# Mutations in an antibody Fv against a bacterial GST N-terminal domain-containing protein

The target is a bacterial GST N-terminal domain-containing protein: MLELYANAGCPYCQKVLKKLSELQIDFIWRSHDFMAGEKSWGFKIGGKTQVPLLLDQQKGVVMYESDSILEYLDEKYS

The starting Fv, numbered sequentially along each chain, is: VH: EVQLVESGGGLVQPGGSLRLSCAASGYDIIYDYVNWVRQAPGKGLEWVGRIESASGTTQYSGKFKGRFTISADTSKNTAYLQMNSLRAEDTAVYYCARGNSLKGKEGDVWGQGTLVTVSS VL: DIQMTQSPSSLSASVGDRVTITCRSSQSLKGKFGRIRLEWYQQKPGKAPKLLIYKASSLQSGVPSRFSGSGSGTDFTLTISSLQPEDFATYYCFQNRETPFTFGQGTKVEIK

Predicted starting complex, target first:
Amino acid sequence: MLELYANAGCPYCQKVLKKLSELQIDFIWRSHDFMAGEKSWGFKIGGKTQVPLLLDQQKGVVMYESDSILEYLDEKYS
Amino acid sequence: EVQLVESGGGLVQPGGSLRLSCAASGYDIIYDYVNWVRQAPGKGLEWVGRIESASGTTQYSGKFKGRFTISADTSKNTAYLQMNSLRAEDTAVYYCARGNSLKGKEGDVWGQGTLVTVSS
Amino acid sequence: DIQMTQSPSSLSASVGDRVTITCRSSQSLKGKFGRIRLEWYQQKPGKAPKLLIYKASSLQSGVPSRFSGSGSGTDFTLTISSLQPEDFATYYCFQNRETPFTFGQGTKVEIK
């Protein structure tokens, strides 16, 4: 199951969400807590306080950057 | 139907400025890139730059260093190319093209182009 | 910057001929997830370019199946299997591997 650490106010996250919908991929939205800083699960998993962060547990993939995430999804799941 | 329409081209003197518009219909530019591409008379295609409309992030060919600025107004579904300090070599037809962030296509839809002529 | 060189600069062929255009990049166009960031465009006089092929070999929707693309590193080919009168145009390869994005110089295809 894919997980996206994200925030609704982030334009890059909105772009990824739209494109996930176009691919018809089910995923878990993980609301990022910017107030938690380095204590957030996003930071513990990816090493940055940045969103969006994609976690693909089945394939062992953790990645940042919306364009990289979209290319990965299209190449691996479409 | 997805369409892009450029406007704002015309005759301008060297050193002058023009703002080109790229009006989109049939889709929302917020989810993709808009590329600007130009073609001088009788010459090949040249990439000018692009904008990621959601974030306002831009990238340019270094050839235009600081003279051209790309922007977008997502509420009007329109991208812009502001051209300053125009030179004779900037004479070209200017196209906008939709860049698909997911599929990595940089021009799956194009406008018809708008002519900019820089002449004294 | 990635330079794109097309060959030939022009060619003449008859309707029904197999036409091959090559494009060479100064660096690999393979992206980090294996996507080949090479596109082919067709442009007729007085018209905007039209996307034919993306990812080196994927056919754009609405493009006739006589068009095909191949290549995976620095050497790429556009093939028209049976040239038609409407294929008289200039063809450009284009890389979107890294900015600034760049076109080849173009190949003009003329009907004999």

All structures and effects on binding are predictions rather than measurements, and may be mistaken.

## 1. H:Y31R

The first mutant puts arginine in place of H:Y31, a CDR-H1 residue that rests against target K15 (H: and L: mark the heavy and light chains; target residues have no prefix). Computed binding goes down sharply, and no reliable pose emerges. Losing the ring and bringing a positive charge near K15 may both contribute.

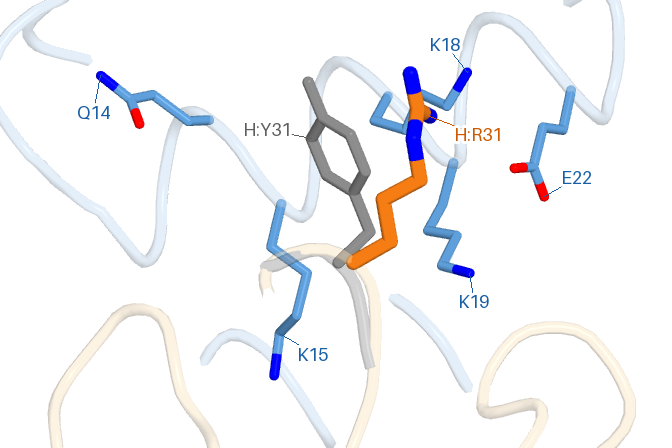
H:Y31R is overlaid on the starting pose near Q14, K15 and K18, with the old side chain gray, the new one orange and target residues blue. In every panel, a dashed line is a polar contact in that particular model; a bond that most other predictions lack is treated as absent in the text.

## 2. L:R35N

In CDR-L1, L:R35 lies against E71 and E75 and forms salt bridges with D74 and E75. With asparagine here, the Fv is predicted to bind far more weakly and cannot be placed with confidence. A short, neutral amide probably cannot span this acidic patch as arginine does.

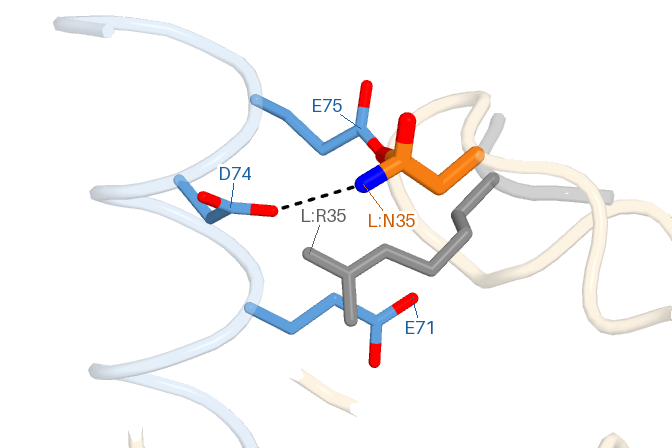
L:R35N is shown with E71, D74 and E75.

## 3. H:Y33D

Aspartate replaces H:Y33 of CDR-H1, which touches D67 and hydrogen-bonds to it. The mutation is predicted to diminish binding greatly. The resulting pose is uncertain, but repulsion between the new carboxylate and D67 is a likely cause.

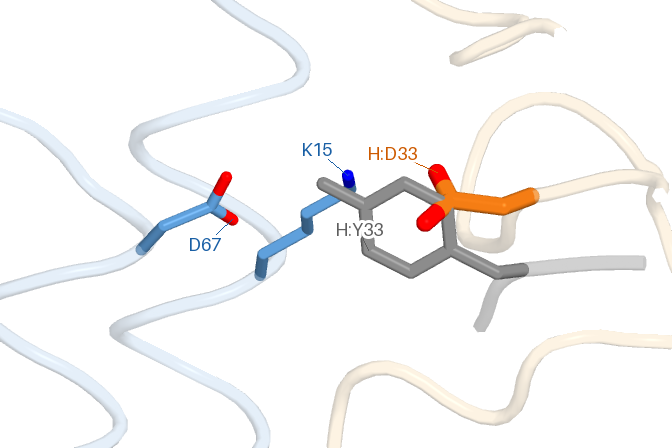
H:Y33D is shown with K15 and D67.

## 4. H:Y31F

This mutation removes the hydroxyl from H:Y31, the tyrosine against K15. Computed binding goes up, and the mutant becomes the best design so far. H:F31 contacts P11, Q14 and K15 and has a backbone hydrogen bond with K15, while H:Y33 loses its packing against D67 but keeps its hydrogen bond. The less polar ring may settle more easily against proline and the neighboring methylene groups.

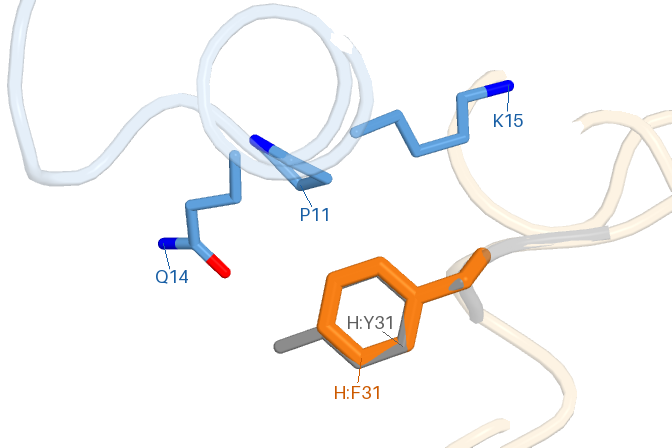
H:Y31F is shown near P11, Q14 and K15, with the old binder overlaid on the new pose.

## 5. H:F31I

Isoleucine replaces the newly adopted H:F31, which covers P11, Q14 and K15. The mutant is predicted to bind much more weakly. It has no dependable pose, and a β-branched side chain may be a poor substitute for a flat ring.

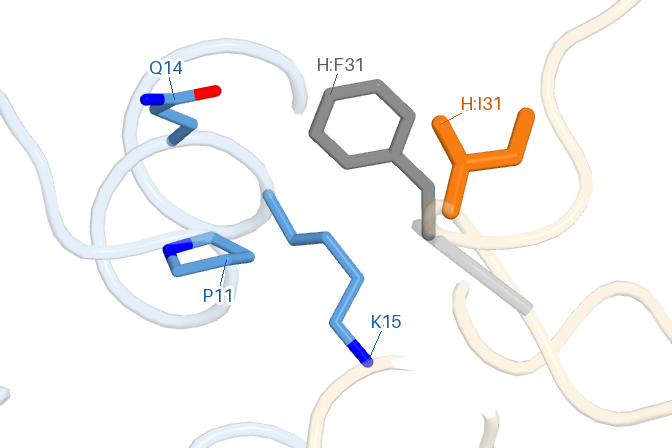
H:F31I is overlaid on the earlier pose beside P11, Q14 and K15.

## 6. H:F31L

The same phenylalanine, against P11, Q14 and K15, now becomes leucine. Computed binding goes down steeply, so H:F31 stays. Leucine only grazes K15. Together, the substitutions here suggest that the site needs an aromatic face and that hydrophobicity alone is insufficient.

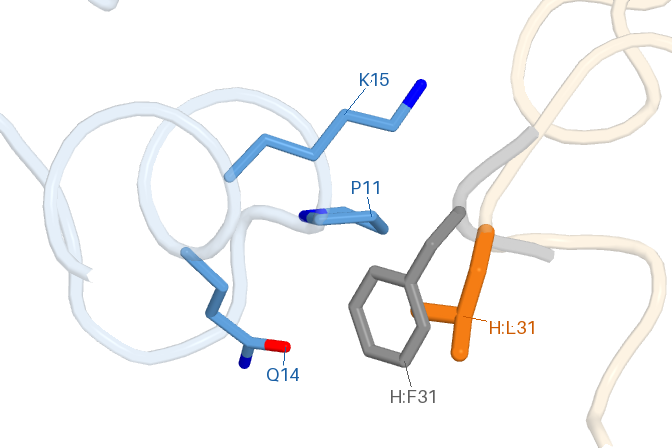
H:F31L is shown with P11, Q14 and K15.

## 7. H:Y33R

H:Y33, hydrogen-bonded to D67, becomes arginine. Predicted binding is about the same, and tyrosine is retained. H:R33 forms a salt bridge with D67, and L:F33 and L:R35 gain backbone hydrogen bonds with E71. Tyrosine and arginine can both donate a hydrogen bond to D67, which may explain why either serves where aspartate does not.

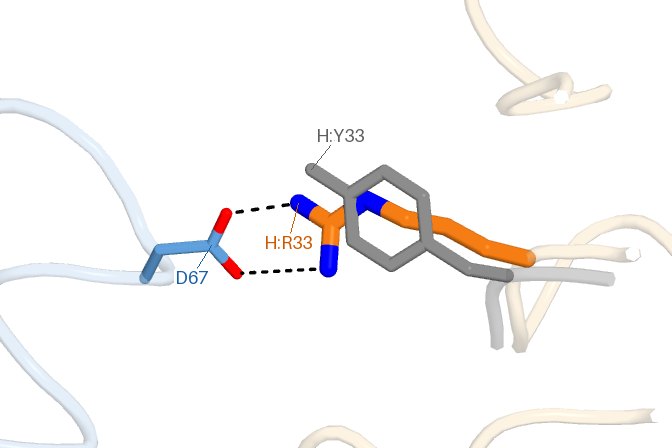
H:Y33R is shown with D67.

## 8. H:S101Y

In CDR-H3, H:S101 makes only glancing contact with K15, D67 and L70. Tyrosine at this position is predicted to diminish binding severely. No convincing complex results, possibly because the ring is too bulky for the available space.

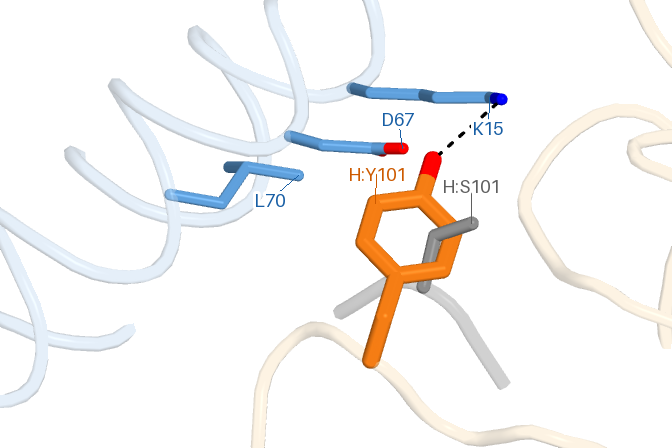
H:S101Y is shown with K15, D67 and L70.

## 9. L:K55D

This mutation reverses the charge of L:K55, the CDR-L2 lysine paired with D74. Computed binding goes far down, leaving the pose unresolved. Aspartate presumably trades a salt bridge for repulsion from D74 and nearby E75.

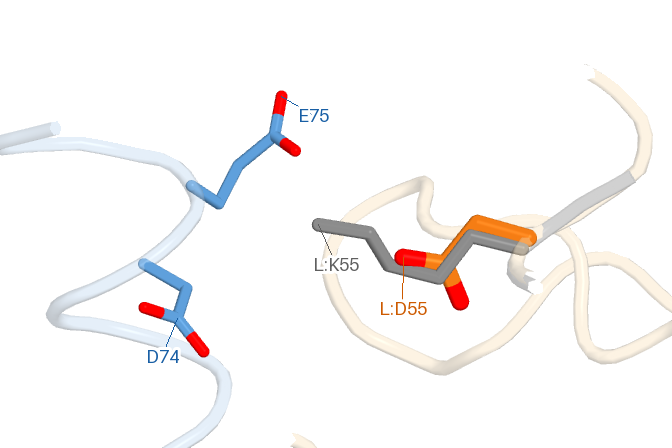
L:K55D is shown with D74 and E75.

## 10. H:S101D

Aspartate replaces H:S101 at the fringe of K15, D67 and L70. The Fv is predicted to bind much more weakly, with no trustworthy placement. Repulsion from D67 may outweigh attraction to K15, and since tyrosine also fares poorly, the position seems to suit a small, neutral residue.

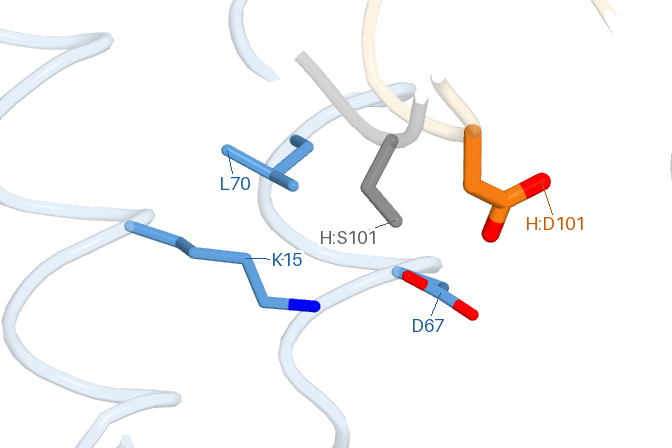
H:S101D is overlaid on the earlier pose near K15, D67 and L70.

## 11. H:E52D

H:E52 in CDR-H2 touches and hydrogen-bonds to Y12, but lies close to the similarly charged D67. Shortening it to aspartate is predicted to boost binding, and the mutation joins H:Y31F in the best design so far. H:D52 keeps both interactions with Y12 without the close approach to D67, which probably relieves repulsion.

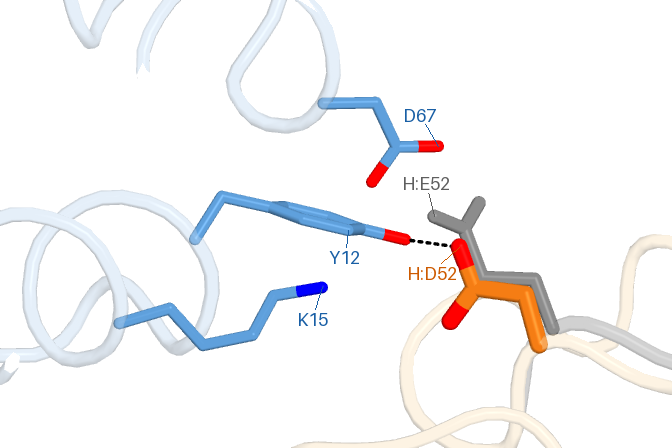
H:E52D is shown with Y12, K15 and D67.

## 12. L:R35K

Lysine preserves the charge of L:R35, which contacts E71 and bridges D74 and E75. Computed binding goes down markedly, and the mutant lacks a reliable pose. With asparagine also disfavored, the site appears to need arginine's reach and broad guanidinium group as well as its charge.

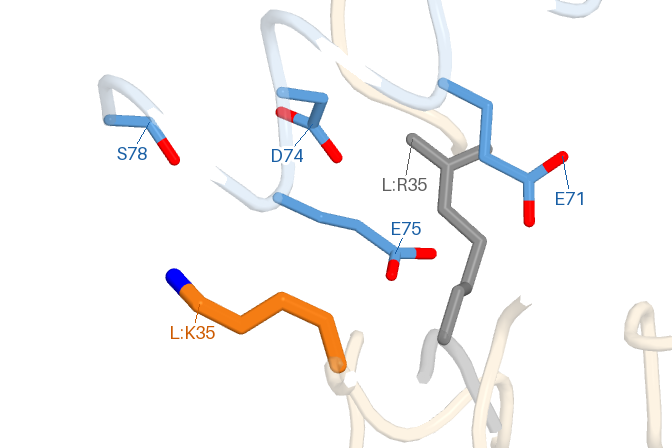
L:R35K is shown with E71, D74, E75 and S78.

## 13. H:S55W

Tryptophan replaces H:S55 of CDR-H2, which has side-chain and backbone hydrogen bonds with Y12. The mutant is predicted to bind more weakly. H:W55 lies against P11 and Y12 without those bonds, while H:D52 gains a salt bridge with K15 and H:L102 reaches L70. However, H:I30 loses contact with P11, H:A54 with Y12, and H:K103 with its salt-bridge partner E22. The large indole may shift the interface at a net cost.

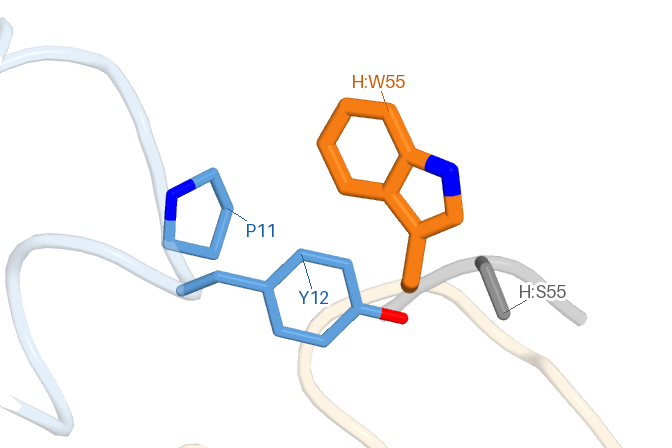
H:S55W is shown with P11 and Y12.

## 14. L:F33Y

This mutation adds a hydroxyl to L:F33, the CDR-L1 ring nestled among M63, S68, E71, Y72 and E75. Computed binding holds roughly steady, so phenylalanine stays. Tyrosine keeps these contacts except S68, and both it and L:R35 gain backbone hydrogen bonds with E71. The shared ring probably does most of the work.

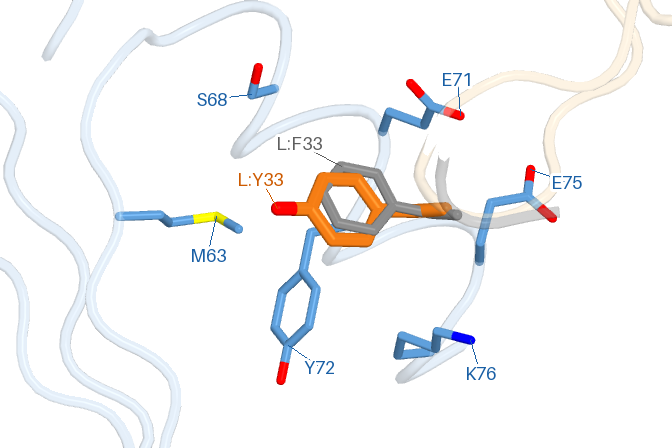
L:F33Y is shown with M63, S68, E71, Y72 and E75.

## 15. H:A54Y

H:A54, a CDR-H2 residue touching P11 and Y12, becomes tyrosine. The mutant is predicted to bind more tightly and is carried forward as the best design so far. H:Y54 contacts the same residues, perhaps covering them more fully than a methyl group can. H:S55 loses its hydrogen bonds to Y12, while L:F33 and L:R35 gain backbone bonds with E71. Those bonds also appear in mutants with unchanged predicted binding, so the ring is the likelier explanation.

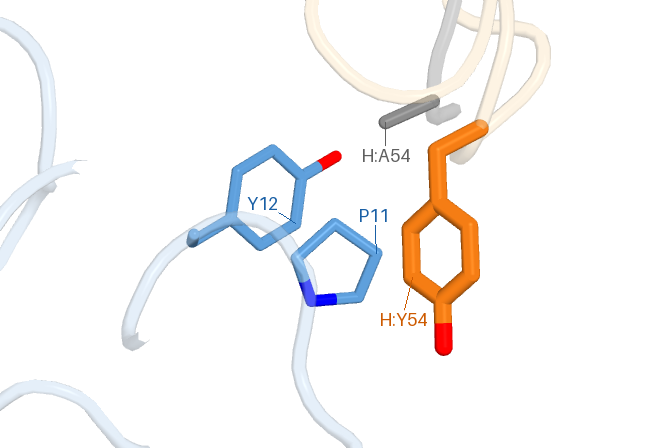
H:A54Y is shown with P11 and Y12.

## 16. L:G31S

Serine replaces L:G31 in CDR-L1, which only brushes E71. Predicted binding is essentially unchanged, and glycine is kept. L:S31 hydrogen-bonds to E71, but L:F33 and L:R35 lose their backbone bonds with that residue, suggesting an even exchange.

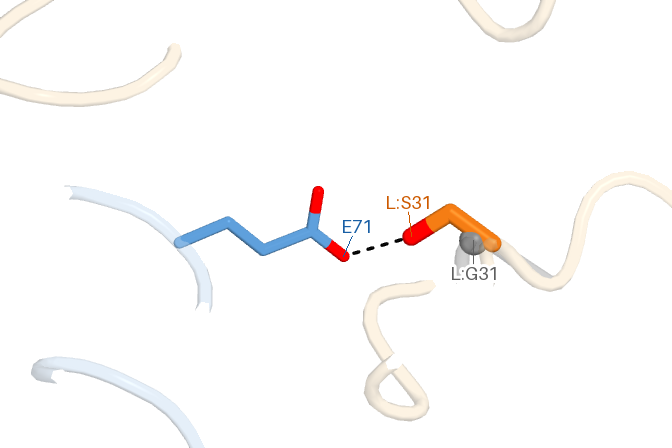
L:G31S is shown with E71.

## 17. L:K32E

The neighboring L:K32, also in marginal contact with E71, becomes glutamate. Computed binding goes down by a wide margin. Although L:E32 makes a backbone hydrogen bond with E71 and H:L102 gains contact with K15, H:Y33 loses its bond to D67 and L:R35 its salt bridge with E75. Negative charge beside this acidic helix probably unsettles the surrounding interactions.

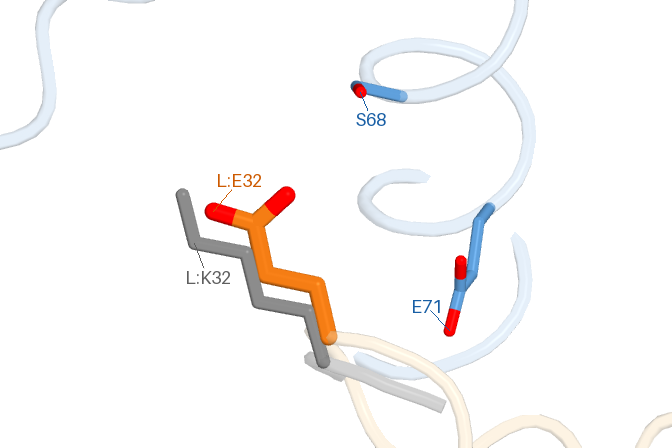
L:K32E is shown with S68 and E71.

## 18. L:Q60E

Glutamate replaces L:Q60 of CDR-L2, which has no persistent contact with the target. The mutant is predicted to bind about as tightly and is not adopted. L:E60 likewise finds no stable partner, so its charge is probably too distant to matter.

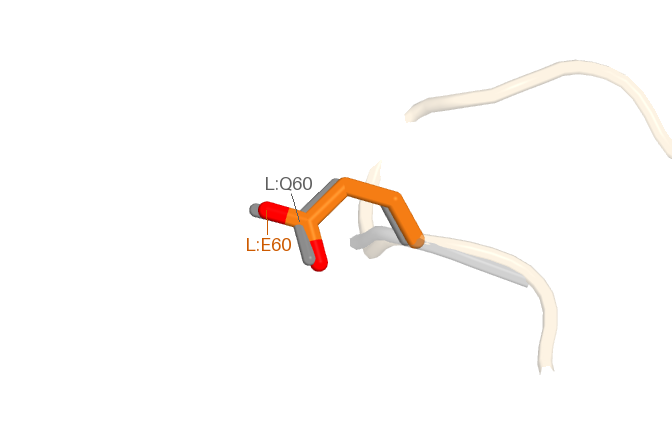
L:Q60E is shown with no target residue near enough to draw.

## The resulting design

The best design overall combines H:Y31F, H:E52D and H:A54Y. It has a confidently modelled interface and is predicted to bind far more tightly than the starting Fv.

Its sequence is: VH: EVQLVESGGGLVQPGGSLRLSCAASGYDIIFDYVNWVRQAPGKGLEWVGRIDSYSGTTQYSGKFKGRFTISADTSKNTAYLQMNSLRAEDTAVYYCARGNSLKGKEGDVWGQGTLVTVSS VL: DIQMTQSPSSLSASVGDRVTITCRSSQSLKGKFGRIRLEWYQQKPGKAPKLLIYKASSLQSGVPSRFSGSGSGTDFTLTISSLQPEDFATYYCFQNRETPFTFGQGTKVEIK

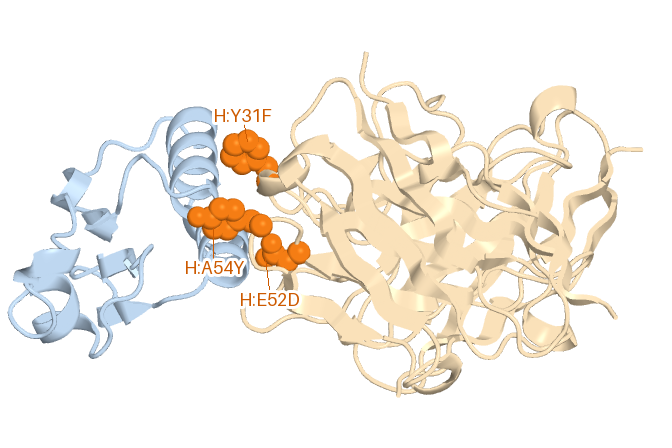
The final complex is shown with the target pale blue, the binder pale orange and the side chains that differ from the start as orange spheres.

Around target P11, Y12, Q14 and K15, the predictions favor aromatic rings from the heavy chain: phenylalanine at H:31 and tyrosine at H:54. They also favor a short aspartate at H:52, which reaches Y12 while avoiding D67, and a hydrogen-bond donor for D67 at H:33. A small serine suits H:101, where it bonds to K15 in the final model. H:I30 against P11, H:L102 against K18 and K19, and H:K103 paired with E22 complete this side, though they are untested by mutation.

Along the acidic stretch of E71, D74 and E75, the predictions favor positive charge from the light chain: specifically arginine at L:35, with lysine at L:55 and the untested L:R37 pairing with E71. Either phenylalanine or tyrosine at L:33 covers the adjacent M63 and Y72. They disfavor acidic residues at H:33, H:101, L:32 and L:55, nonaromatic replacements at H:31, and bulky rings at H:55 and H:101.